Researcher: Start with the two sequences, each numbered sequentially along its chain.
The target, a NIL domain-containing protein from Bacteroidota, possibly one domain of a longer protein: MKLNLLSCDAQRPDRRAIANCIVAISSNISESLSNELTGILLEGDAVEIEIEDKDTASALRALRKLDIDYEIIE
The starting antibody Fv, heavy chain (HC) and light chain (LC): VH: EVKLEESGGGLVQPGGSMKLSCVASGFTGKLREMNWVRQSPEKGLEWVAEIIILVESAVTYYAESVKGRFTISSDKSKRSVYLQMNNLRAEDTGIYFCSLQLGKYDYWGQGTLVTVSS VL: QAVVTQESALTTSPGETVTLTCRSSTGAAVEDAEVNWVQEKPDHLFTGLIGGNTSRAPGVPARFSGSLIGDKAALTITGAQTDDEAIYFCALLYSKHIVFGGGTKLTVL

Here is the predicted structure of the unmutated complex.
Amino acid sequence: MKLNLLSCDAQRPDRRAIANCIVAISSNISESLSNELTGILLEGDAVEIEIEDKDTASALRALRKLDIDYEIIE
Amino acid sequence: EVKLEESGGGLVQPGGSMKLSCVASGFTGKLREMNWVRQSPEKGLEWVAEIIILVESAVTYYAESVKGRFTISSDKSKRSVYLQMNNLRAEDTGIYFCSLQLGKYDYWGQGTLVTVSS
Amino acid sequence: QAVVTQESALTTSPGETVTLTCRSSTGAAVEDAEVNWVQEKPDHLFTGLIGGNTSRAPGVPARFSGSLIGDKAALTITGAQTDDEAIYFCALLYSKHIVFGGGTKLTVL
Repeated sequence: MKLNLLSCDAQRPDRRAIANCIVAISSNISESLSNELTGILLEGDAVEIEIEDKDTASALRALRKLDIDYEIIE
Repeated sequence: EVKLEESGGGLVQPGGSMKLSCVASGFTGKLREMNWVRQSPEKGLEWVAEIIILVESAVTYYAESVKGRFTISSDKSKRSVYLQMNNLRAEDTGIYFCSLQLGKYDYWGQGTLVTVSS
Repeated sequence: QAVVTQESALTTSPGETVTLTCRSSTGAAVEDAEVNWVQEKPDHLFTGLIGGNTSRAPGVPARFSGSLIGDKAALTITGAQTDDEAIYFCALLYSKHIVFGGGTKLTVL
């Protein structure tokens, strides 16, 4: 499944938690790349990630807990 | 405004089958994350099934109490989700709601009554 | 599966602050789930209040807030109103299943 991460709406985004979440849910994203993607997201730009279909529900739940706005790409 | 309409409930005998429908409207974007939840006096609110609608597939999950008997499905063109219920039991009696997850927010329909009785 | 426990009933007065709690009975902590809060009014009218543990749904009054306190989820109503009289459910959304609490009947006198 491909996700477009649009923004983090939290008042005080937890940068480390976001980067850890992206590593945990995504396919083949290193810690280094995840830190870069988190920086891009927090600057207000969208980032695209791919997640395993078997983990779809848990991934979406984790993103919502971090106040991340997303869309499922078709 | 987001609107969900359930339909297809009614009276059915034990061992029978029934198909519920849920039509979603009033939002921009595609129908992606839907749940069926039921309410009964004896068990309160009970989650039944989830569907996550992908481009060419779907991910589905079921409560243990309905696995093998119930099937959740969708029709993207009709913005609809269905619940096929087979081998119905008295314990399946309740009001069935669909709910739509739009990002962090969930929206509920008004429910459809399913009564399993001889 | 986990059993999710809520107070069966609470009574408050207009203007008071009341906190409803939600906990899991197993080692599967509330922190392993996403917490949603849903309000039920007559006749089976369900309204999503809180998603993502803390996020108010559009149109939900600011007096409703969701939080995690210790090993529990909490719904706080700051300045309760008479039309807040309802049944409140928490839902714990785990990786492959969802568990609802038994609901708290809130009376506002």
Where does the antibody sit?

Modeller: On a surface with two opposite characters. One target helix offers the bases Arg61, Arg64 and Lys65. Nearby are the acids Asp9, Asp67 and Asp69, and a greasier edge with Tyr70 and Ile72. In the starting design, HC Glu33 and LC Glu34 form salt bridges with Arg64, HC Glu50 pairs with Arg61, and HC Lys104 pairs with Asp9 and Asp67. Structures and binding verdicts alike are computed here, not measured.

Researcher: The starting design is the first template. Take Gly52His in LC CDR2. The glycine only grazes target Arg64 and Lys65. What does histidine do there?

Modeller: The variant is predicted to bind far more weakly, so the template stands. The model finds no reliable placement for His52, so there are no new contacts to read. A likely reason is size: glycine has no side chain, and histidine needs room beside the helix.

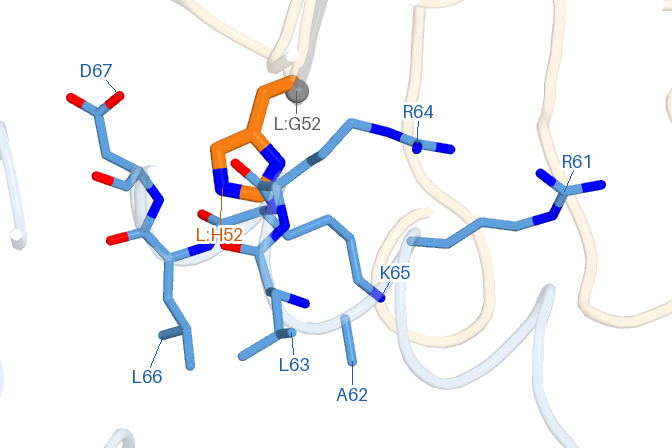
LC Gly52His near target Arg64 and Lys65, with the old side chain in gray, the new one in orange and target residues in blue, laid onto the earlier design's pose. Throughout, dashed lines are the polar contacts of just the one model drawn; some don't hold up in repeat predictions, and the text doesn't count them.

Researcher: Next is Lys96Glu in LC CDR3. Does the lysine touch anything?

Modeller: Nothing steadily. With glutamate, the variant outperforms the template in silico and becomes the new template. Glu96 makes no steady contact either, so the contacts don't explain the gain. Trading a positive charge for a negative one may suit the general neighbourhood of target Lys54, but that is only an inference.

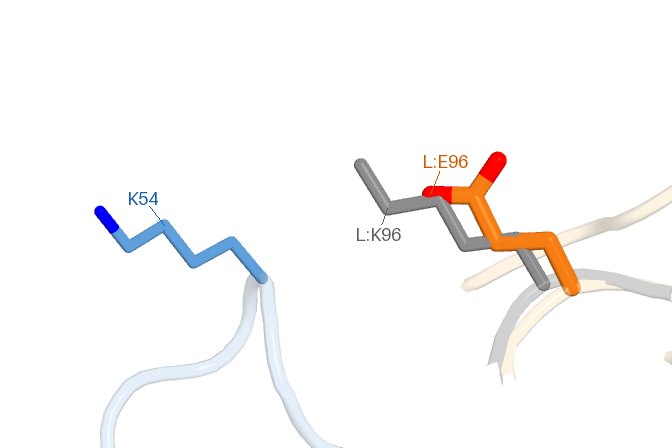
LC Lys96Glu, with target Lys54 drawn.

Researcher: On that template, try Asp32Leu in LC CDR1. The aspartate lightly touches target Lys65.

Modeller: Computed binding goes down sharply, and the template keeps Asp32. Leu32 has no steady target contact. An acid near a lysine is a reasonable match that leucine cannot offer, yet the original touch is too slight to account for so large a fall.

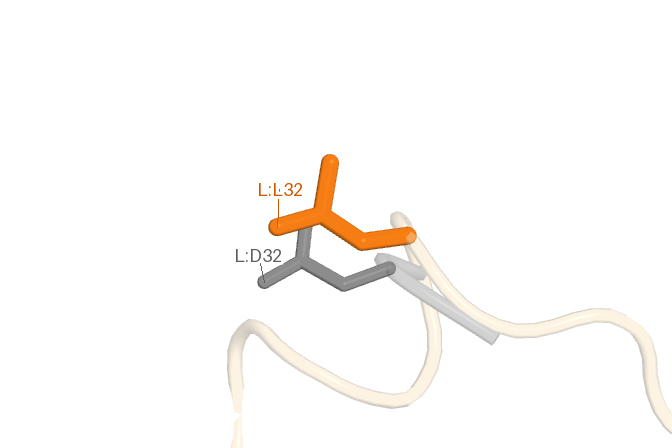
LC Asp32Leu, the old binder laid onto the new pose, with no target residue close enough to draw.

Researcher: And its neighbour, Glu31Thr, also in LC CDR1? That glutamate makes a light contact with Lys65 too.

Modeller: This variant is expected to be a much weaker binder, so Glu31 stays. The model now places the antibody differently on the target, and Thr31 reaches nothing steadily. Loss of the negative charge near Lys65 may contribute.

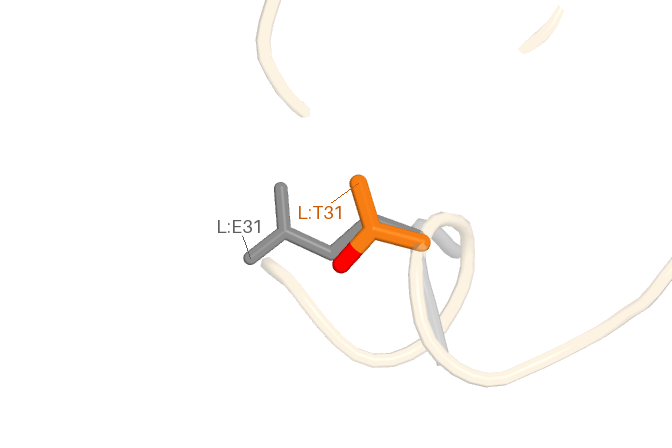
LC Glu31Thr, the old binder laid onto the new pose, with no target residue close enough to draw.

Researcher: What about Glu31Ser, a smaller polar residue at the same spot, replacing the same light touch on Lys65?

Modeller: It underperforms the template in silico by a wide margin and is not carried forward. Again the antibody shifts to a different placement and Ser31 has no steady contact. Serine, like threonine, is uncharged, so the same charge argument fits both, still as an inference.

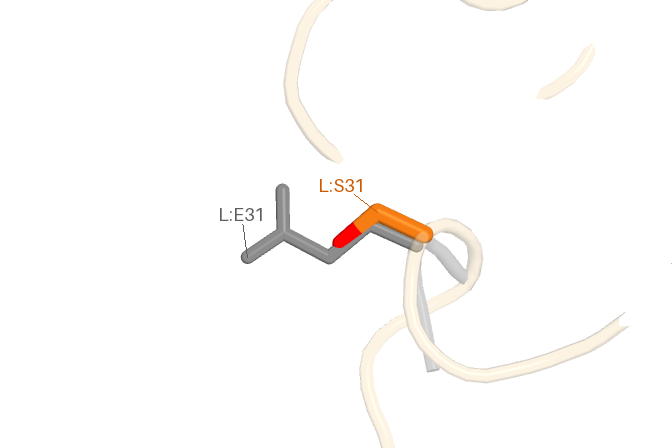
LC Glu31Ser, the old binder laid onto the new pose, with no target residue close enough to draw.

Researcher: Now His97Asn in LC CDR3. The histidine just reaches target Arg61.

Modeller: The change is predicted to weaken binding greatly, and His97 is retained. Asn97 has no placement the model trusts. Asparagine is smaller and lacks the aromatic ring, which may matter to the loop, but the faint contact with Arg61 doesn't explain the size of the drop.

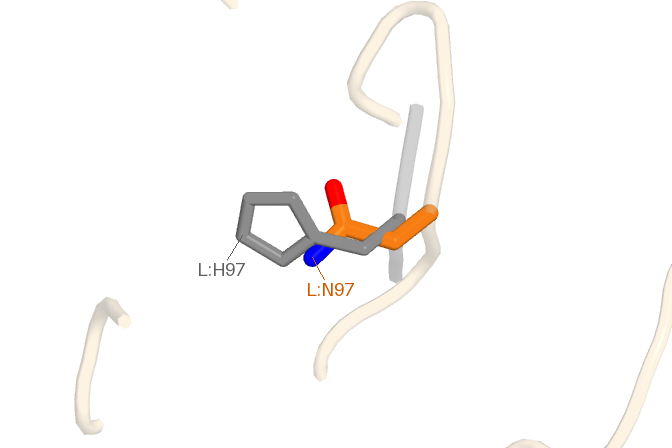
LC His97Asn, laid onto the earlier design's pose, with no target residue close enough to draw.

Researcher: Here two changes come together: Arg32Gln in HC CDR1 and Lys104Arg in HC CDR3. Arg32 packs against target Ile72, while Lys104 has salt bridges with Asp9, Asp67 and Asp69.

Modeller: The pair is predicted to bind more tightly than the template, and both changes are carried forward. Gln32 still packs against Ile72 and its side chain adds a hydrogen bond to that residue's backbone. Arg104 keeps all three salt bridges and also packs on Asp9. Arginine preserves the positive charge the acids call for, but nothing here separates the two contributions.

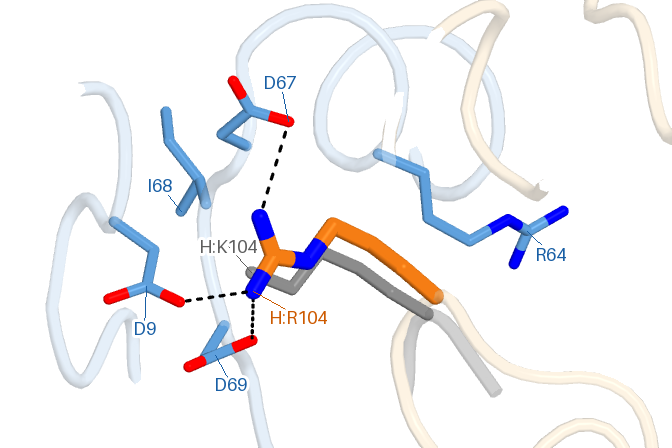
HC Lys104Arg, with target Asp9, Arg64, Asp67 and Asp69 among the residues drawn.

Researcher: Does LC Asp32Leu behave the same way on this new template? Asp32 no longer has a steady target contact.

Modeller: Computed binding stays about level this time, and the template remains as it is, with Asp32. Leu32 only brushes Lys65. With little contact before or after, a small effect is unsurprising. The earlier sharp fall therefore seems to depend on the surrounding design, not on leucine alone.

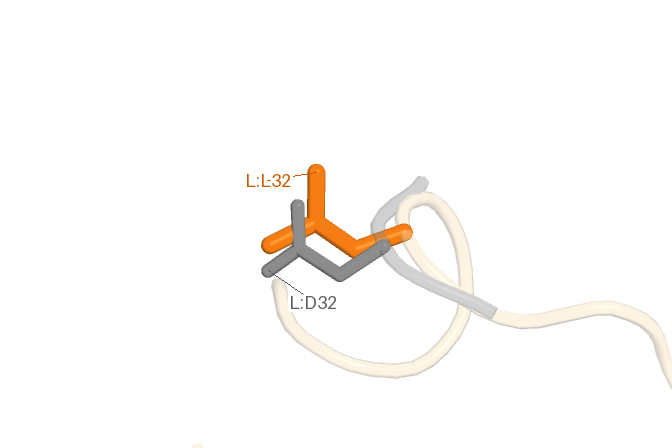
LC Asp32Leu on the newer template, with no target residue close enough to draw.

Researcher: Another pair: Gln32Arg in HC CDR1 with Ile53Arg in HC CDR2. Gln32 packs on target Ile72 and hydrogen-bonds to its backbone; Ile53 only skims Ile72.

Modeller: The double variant is expected to be a far weaker binder, and neither change is kept. The model gives no dependable position for either arginine. Putting two positive charges beside greasy Ile72 may be unfavourable, but which arginine does the harm is unresolved.

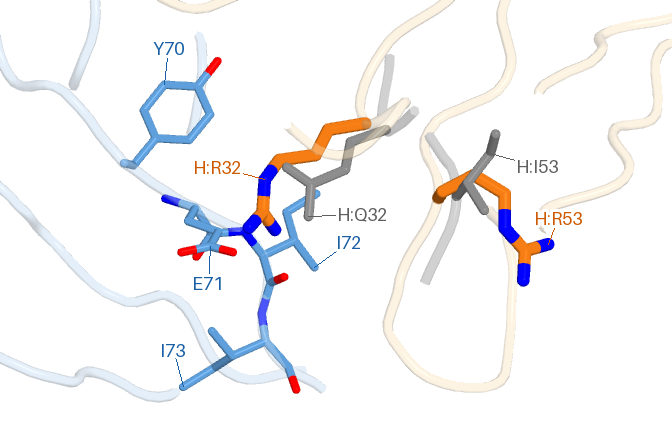
HC Gln32Arg and Ile53Arg, laid onto the earlier design's pose, with target Tyr70, Glu71 and Ile72 among the residues drawn.

Researcher: Then Leu54Gly in HC CDR2 together with Tyr94Lys in LC CDR3. Leu54 packs on target Met1 and Ile72, and Tyr94 hydrogen-bonds to Arg61 through its own backbone.

Modeller: The pair roughly ties with the template in silico, so Leu54 and Tyr94 stay. Gly54 barely meets Met1 and Ile72, as expected without a side chain, though HC Ile52 now packs on Met1. Lys94 keeps the link to Arg61, plausibly because the backbone makes it. Whether one change offsets the other can't be told.

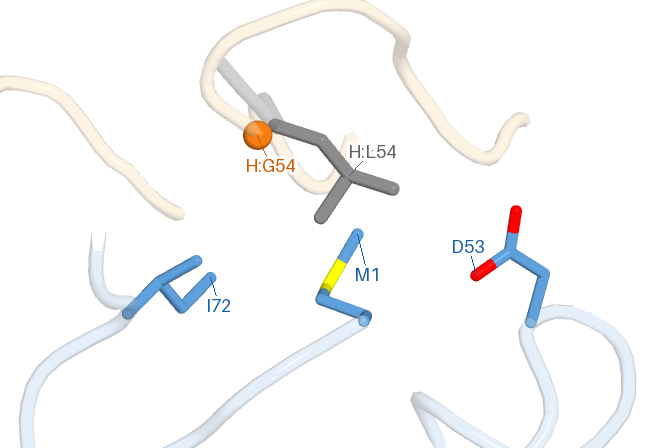
HC Leu54Gly, with target Met1, Asp53 and Ile72 drawn.

Researcher: Consider Gly103Leu in HC CDR3. The glycine lies lightly against target Arg64 and Tyr70.

Modeller: Computed binding goes up, and Leu103 joins the template. The leucine packs on Asp69 and Tyr70, while the Gln32 hydrogen bond to Ile72 disappears and Arg104 no longer packs on Asp9. The likely gain is greasy surface against the ring of Tyr70, enough to outweigh those losses.

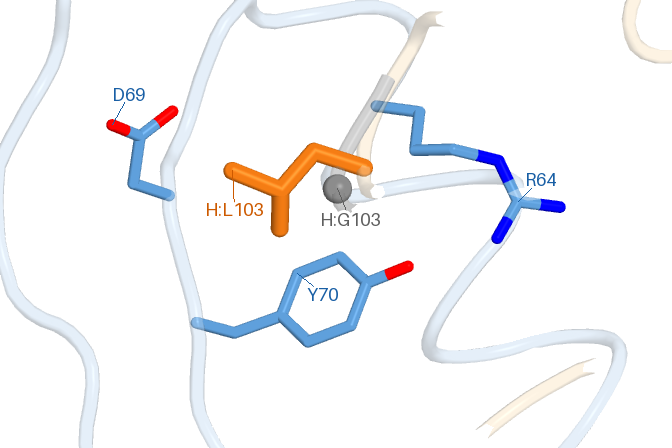
HC Gly103Leu, with target Arg64, Asp69 and Tyr70 drawn.

Researcher: Back in the light chain, Glu34Leu in CDR1 comes with Leu93Ile in CDR3. Glu34 packs on target Arg61, Arg64 and Lys65 and has a salt bridge with Arg64. Leu93 packs on Arg61.

Modeller: The double variant is predicted to bind much more weakly, so the template is unchanged. Both new residues still pack where the old ones did, but the salt bridge to Arg64 is gone. Leucine cannot answer a positive charge, which may explain the loss, though the pair alone doesn't prove it.

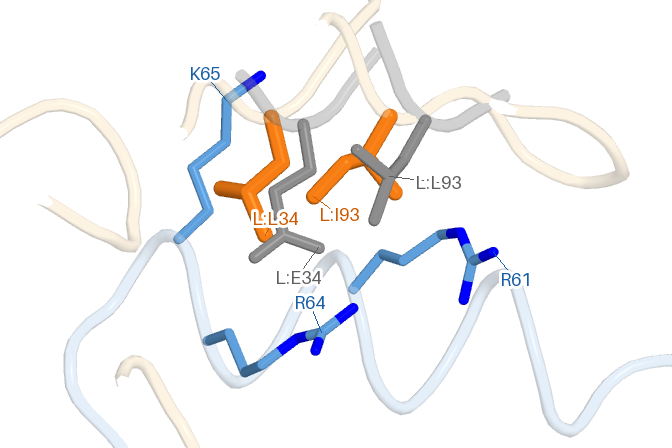
LC Glu34Leu and Leu93Ile, with target Arg61, Arg64 and Lys65 drawn.

Researcher: So test Glu34Ile alone, with the same salt bridge and packing at stake.

Modeller: On its own, this change is predicted to weaken binding severely, and Glu34 stays. The model can't place Ile34 with confidence. Isoleucine, like leucine, has no charge to offer three basic target residues, so the inference about Glu34 grows firmer.

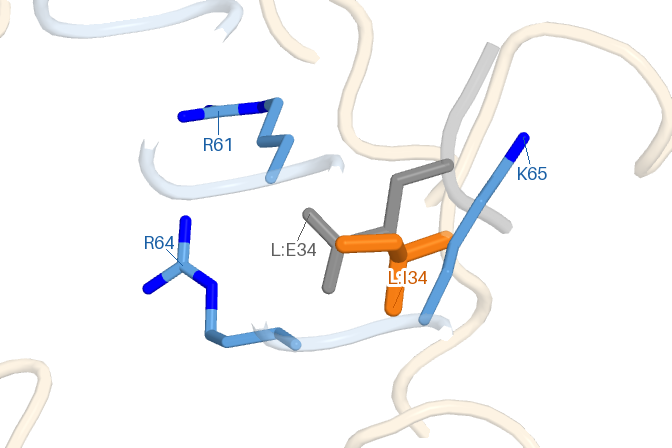
LC Glu34Ile, with target Arg61, Arg64 and Lys65 drawn.

Researcher: Now the acidic side of the site. Arg104Ala in HC CDR3 removes a residue with salt bridges to target Asp9, Asp67 and Asp69, packing on Arg64 and Asp67, and a side-chain hydrogen bond to the backbone of Asp67.

Modeller: Alanine makes the variant a far weaker binder by prediction, and Arg104 is kept. Ala104 has no steady target contact. The probable reason is the loss of a long, positively charged side chain facing three acids.

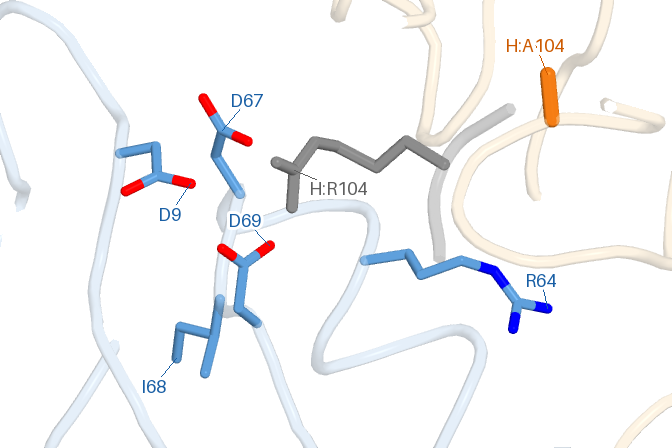
HC Arg104Ala, with target Asp9, Arg64, Asp67 and Asp69 among the residues drawn.

Researcher: What of Leu93Tyr in LC CDR3, where the leucine packs on target Arg61?

Modeller: No real shift in computed binding, so Leu93 remains in the template. Tyr93 also packs on Arg61. HC Gln32 regains its hydrogen bond to the Ile72 backbone, while HC Leu103 stops packing on Tyr70. Either side chain seems able to cover Arg61.

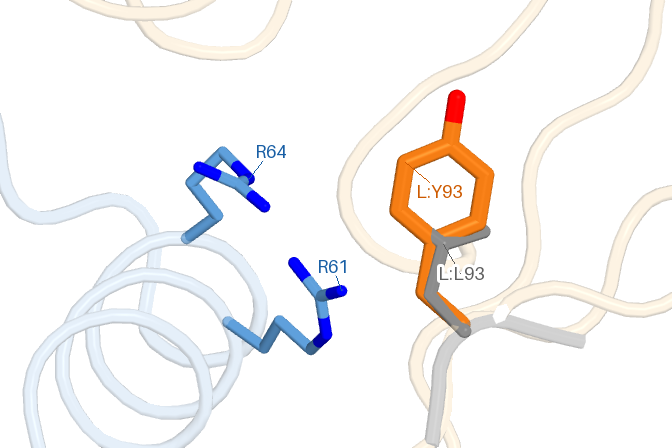
LC Leu93Tyr, with target Arg61 and Arg64 drawn.

Researcher: Two positions along that loop, Ser95Arg replaces a serine that lightly touches target Ala57, Ser58 and Arg61.

Modeller: The variant performs on a par with the template in silico, and Ser95 stays. Arg95 packs on Ser58 and forms a salt bridge with Asp55, while HC Ile52 loses its packing on Leu60. The new charge pairing may be offset by that loss, or by arginine's closeness to Arg61.

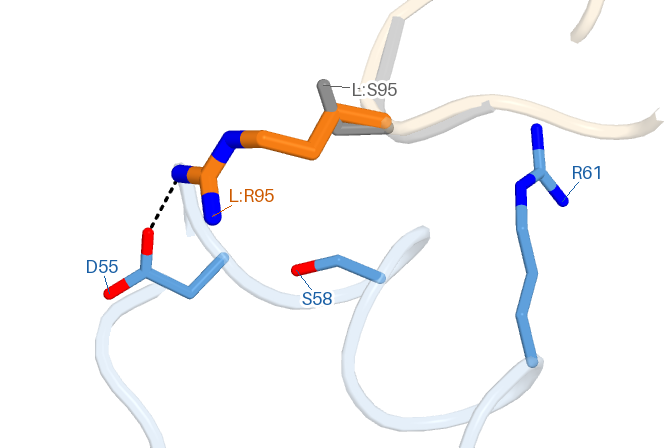
LC Ser95Arg, with target Asp55, Ser58 and Arg61 drawn.

Researcher: Ser55Asp in LC CDR2 is next. Ser55 hydrogen-bonds to target Asp67.

Modeller: This one is predicted to weaken binding heavily, and Ser55 is retained. Asp55 sits close to Asp67, so two negative charges face each other, and repulsion is the likely cause. HC Lys30 also loses its hydrogen bond to the Ile72 backbone.

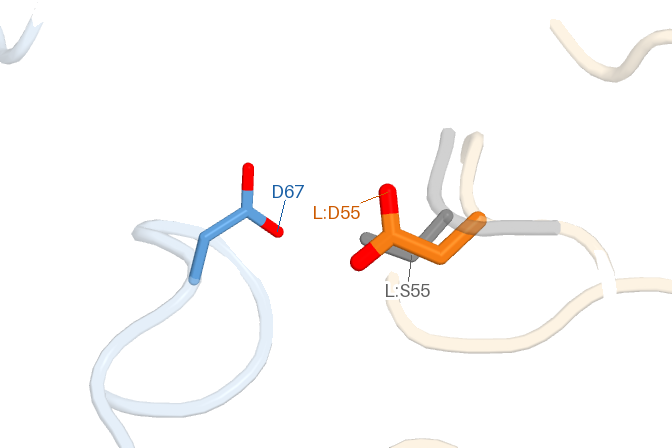
LC Ser55Asp, with target Asp67 drawn.

Researcher: And HC Arg104Tyr, giving up the same three salt bridges but keeping a large side chain?

Modeller: It falls far below the template in silico, and Arg104 stays. Tyr104 packs on Arg64 and Asp67 and its side chain hydrogen-bonds to the backbone of Ile68, but no salt bridge remains. As with alanine, the missing positive charge is the likely problem; size and polarity don't make up for it.

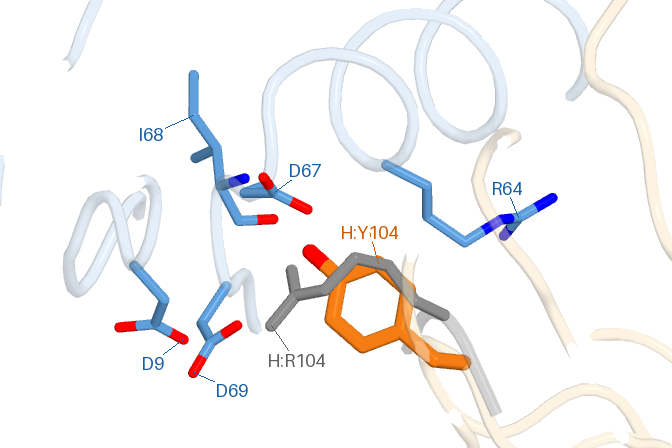
HC Arg104Tyr, with target Asp9, Arg64, Asp67 and Asp69 among the residues drawn.

Researcher: Which design comes out on top?

Modeller: The template carrying LC Lys96Glu and HC Arg32Gln, Lys104Arg and Gly103Leu. It is predicted to bind far more tightly than the starting design.
The best design, heavy and light chains: VH: EVKLEESGGGLVQPGGSMKLSCVASGFTGKLQEMNWVRQSPEKGLEWVAEIIILVESAVTYYAESVKGRFTISSDKSKRSVYLQMNNLRAEDTGIYFCSLQLLRYDYWGQGTLVTVSS VL: QAVVTQESALTTSPGETVTLTCRSSTGAAVEDAEVNWVQEKPDHLFTGLIGGNTSRAPGVPARFSGSLIGDKAALTITGAQTDDEAIYFCALLYSEHIVFGGGTKLTVL

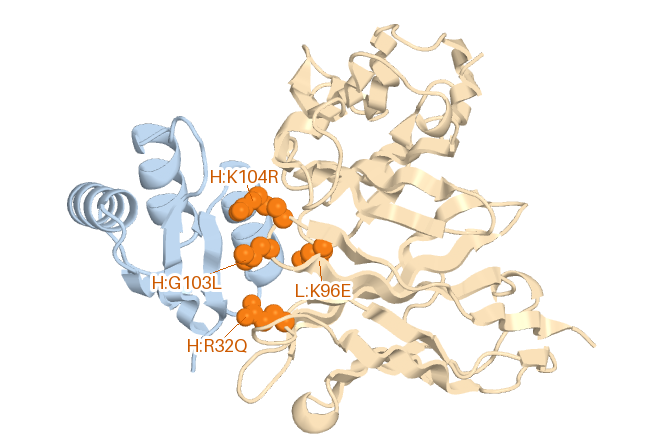
The whole final complex, target in pale blue and binder in pale orange, with the side chains that differ from the start as orange spheres.

Researcher: What does this target want from a binder?

Modeller: The predictions favor matching charge on both sides of the site. Facing Asp9, Asp67 and Asp69, HC 104 needs a long, positive side chain: alanine and tyrosine both fare far worse. Whether arginine beats lysine is open, since that change came with Arg32Gln. Facing Arg61, Arg64 and Lys65, LC 34 needs an acid; HC Glu33 and Glu50 make similar salt bridges but were never varied.

Along the greasier edge, HC 103 favors leucine over glycine, against Tyr70. Glutamine at HC 32 sits in the best design, but its own effect is never isolated.

LC 55 suits a small, neutral polar residue, and an acid there meets Asp67 badly. LC 52 favors glycine over histidine, LC 31 glutamate over threonine or serine, and LC 97 histidine over asparagine, though contacts explain these less well. LC 96 favors glutamate over lysine, also without a clear contact.

Some positions look forgiving: LC 93 accepts tyrosine and LC 95 accepts arginine, with no predicted gain. LC 32 depends on the rest of the design. Above all, avoid stripping the charge from HC 104 or LC 34, placing an acid against Asp67, or crowding LC 52.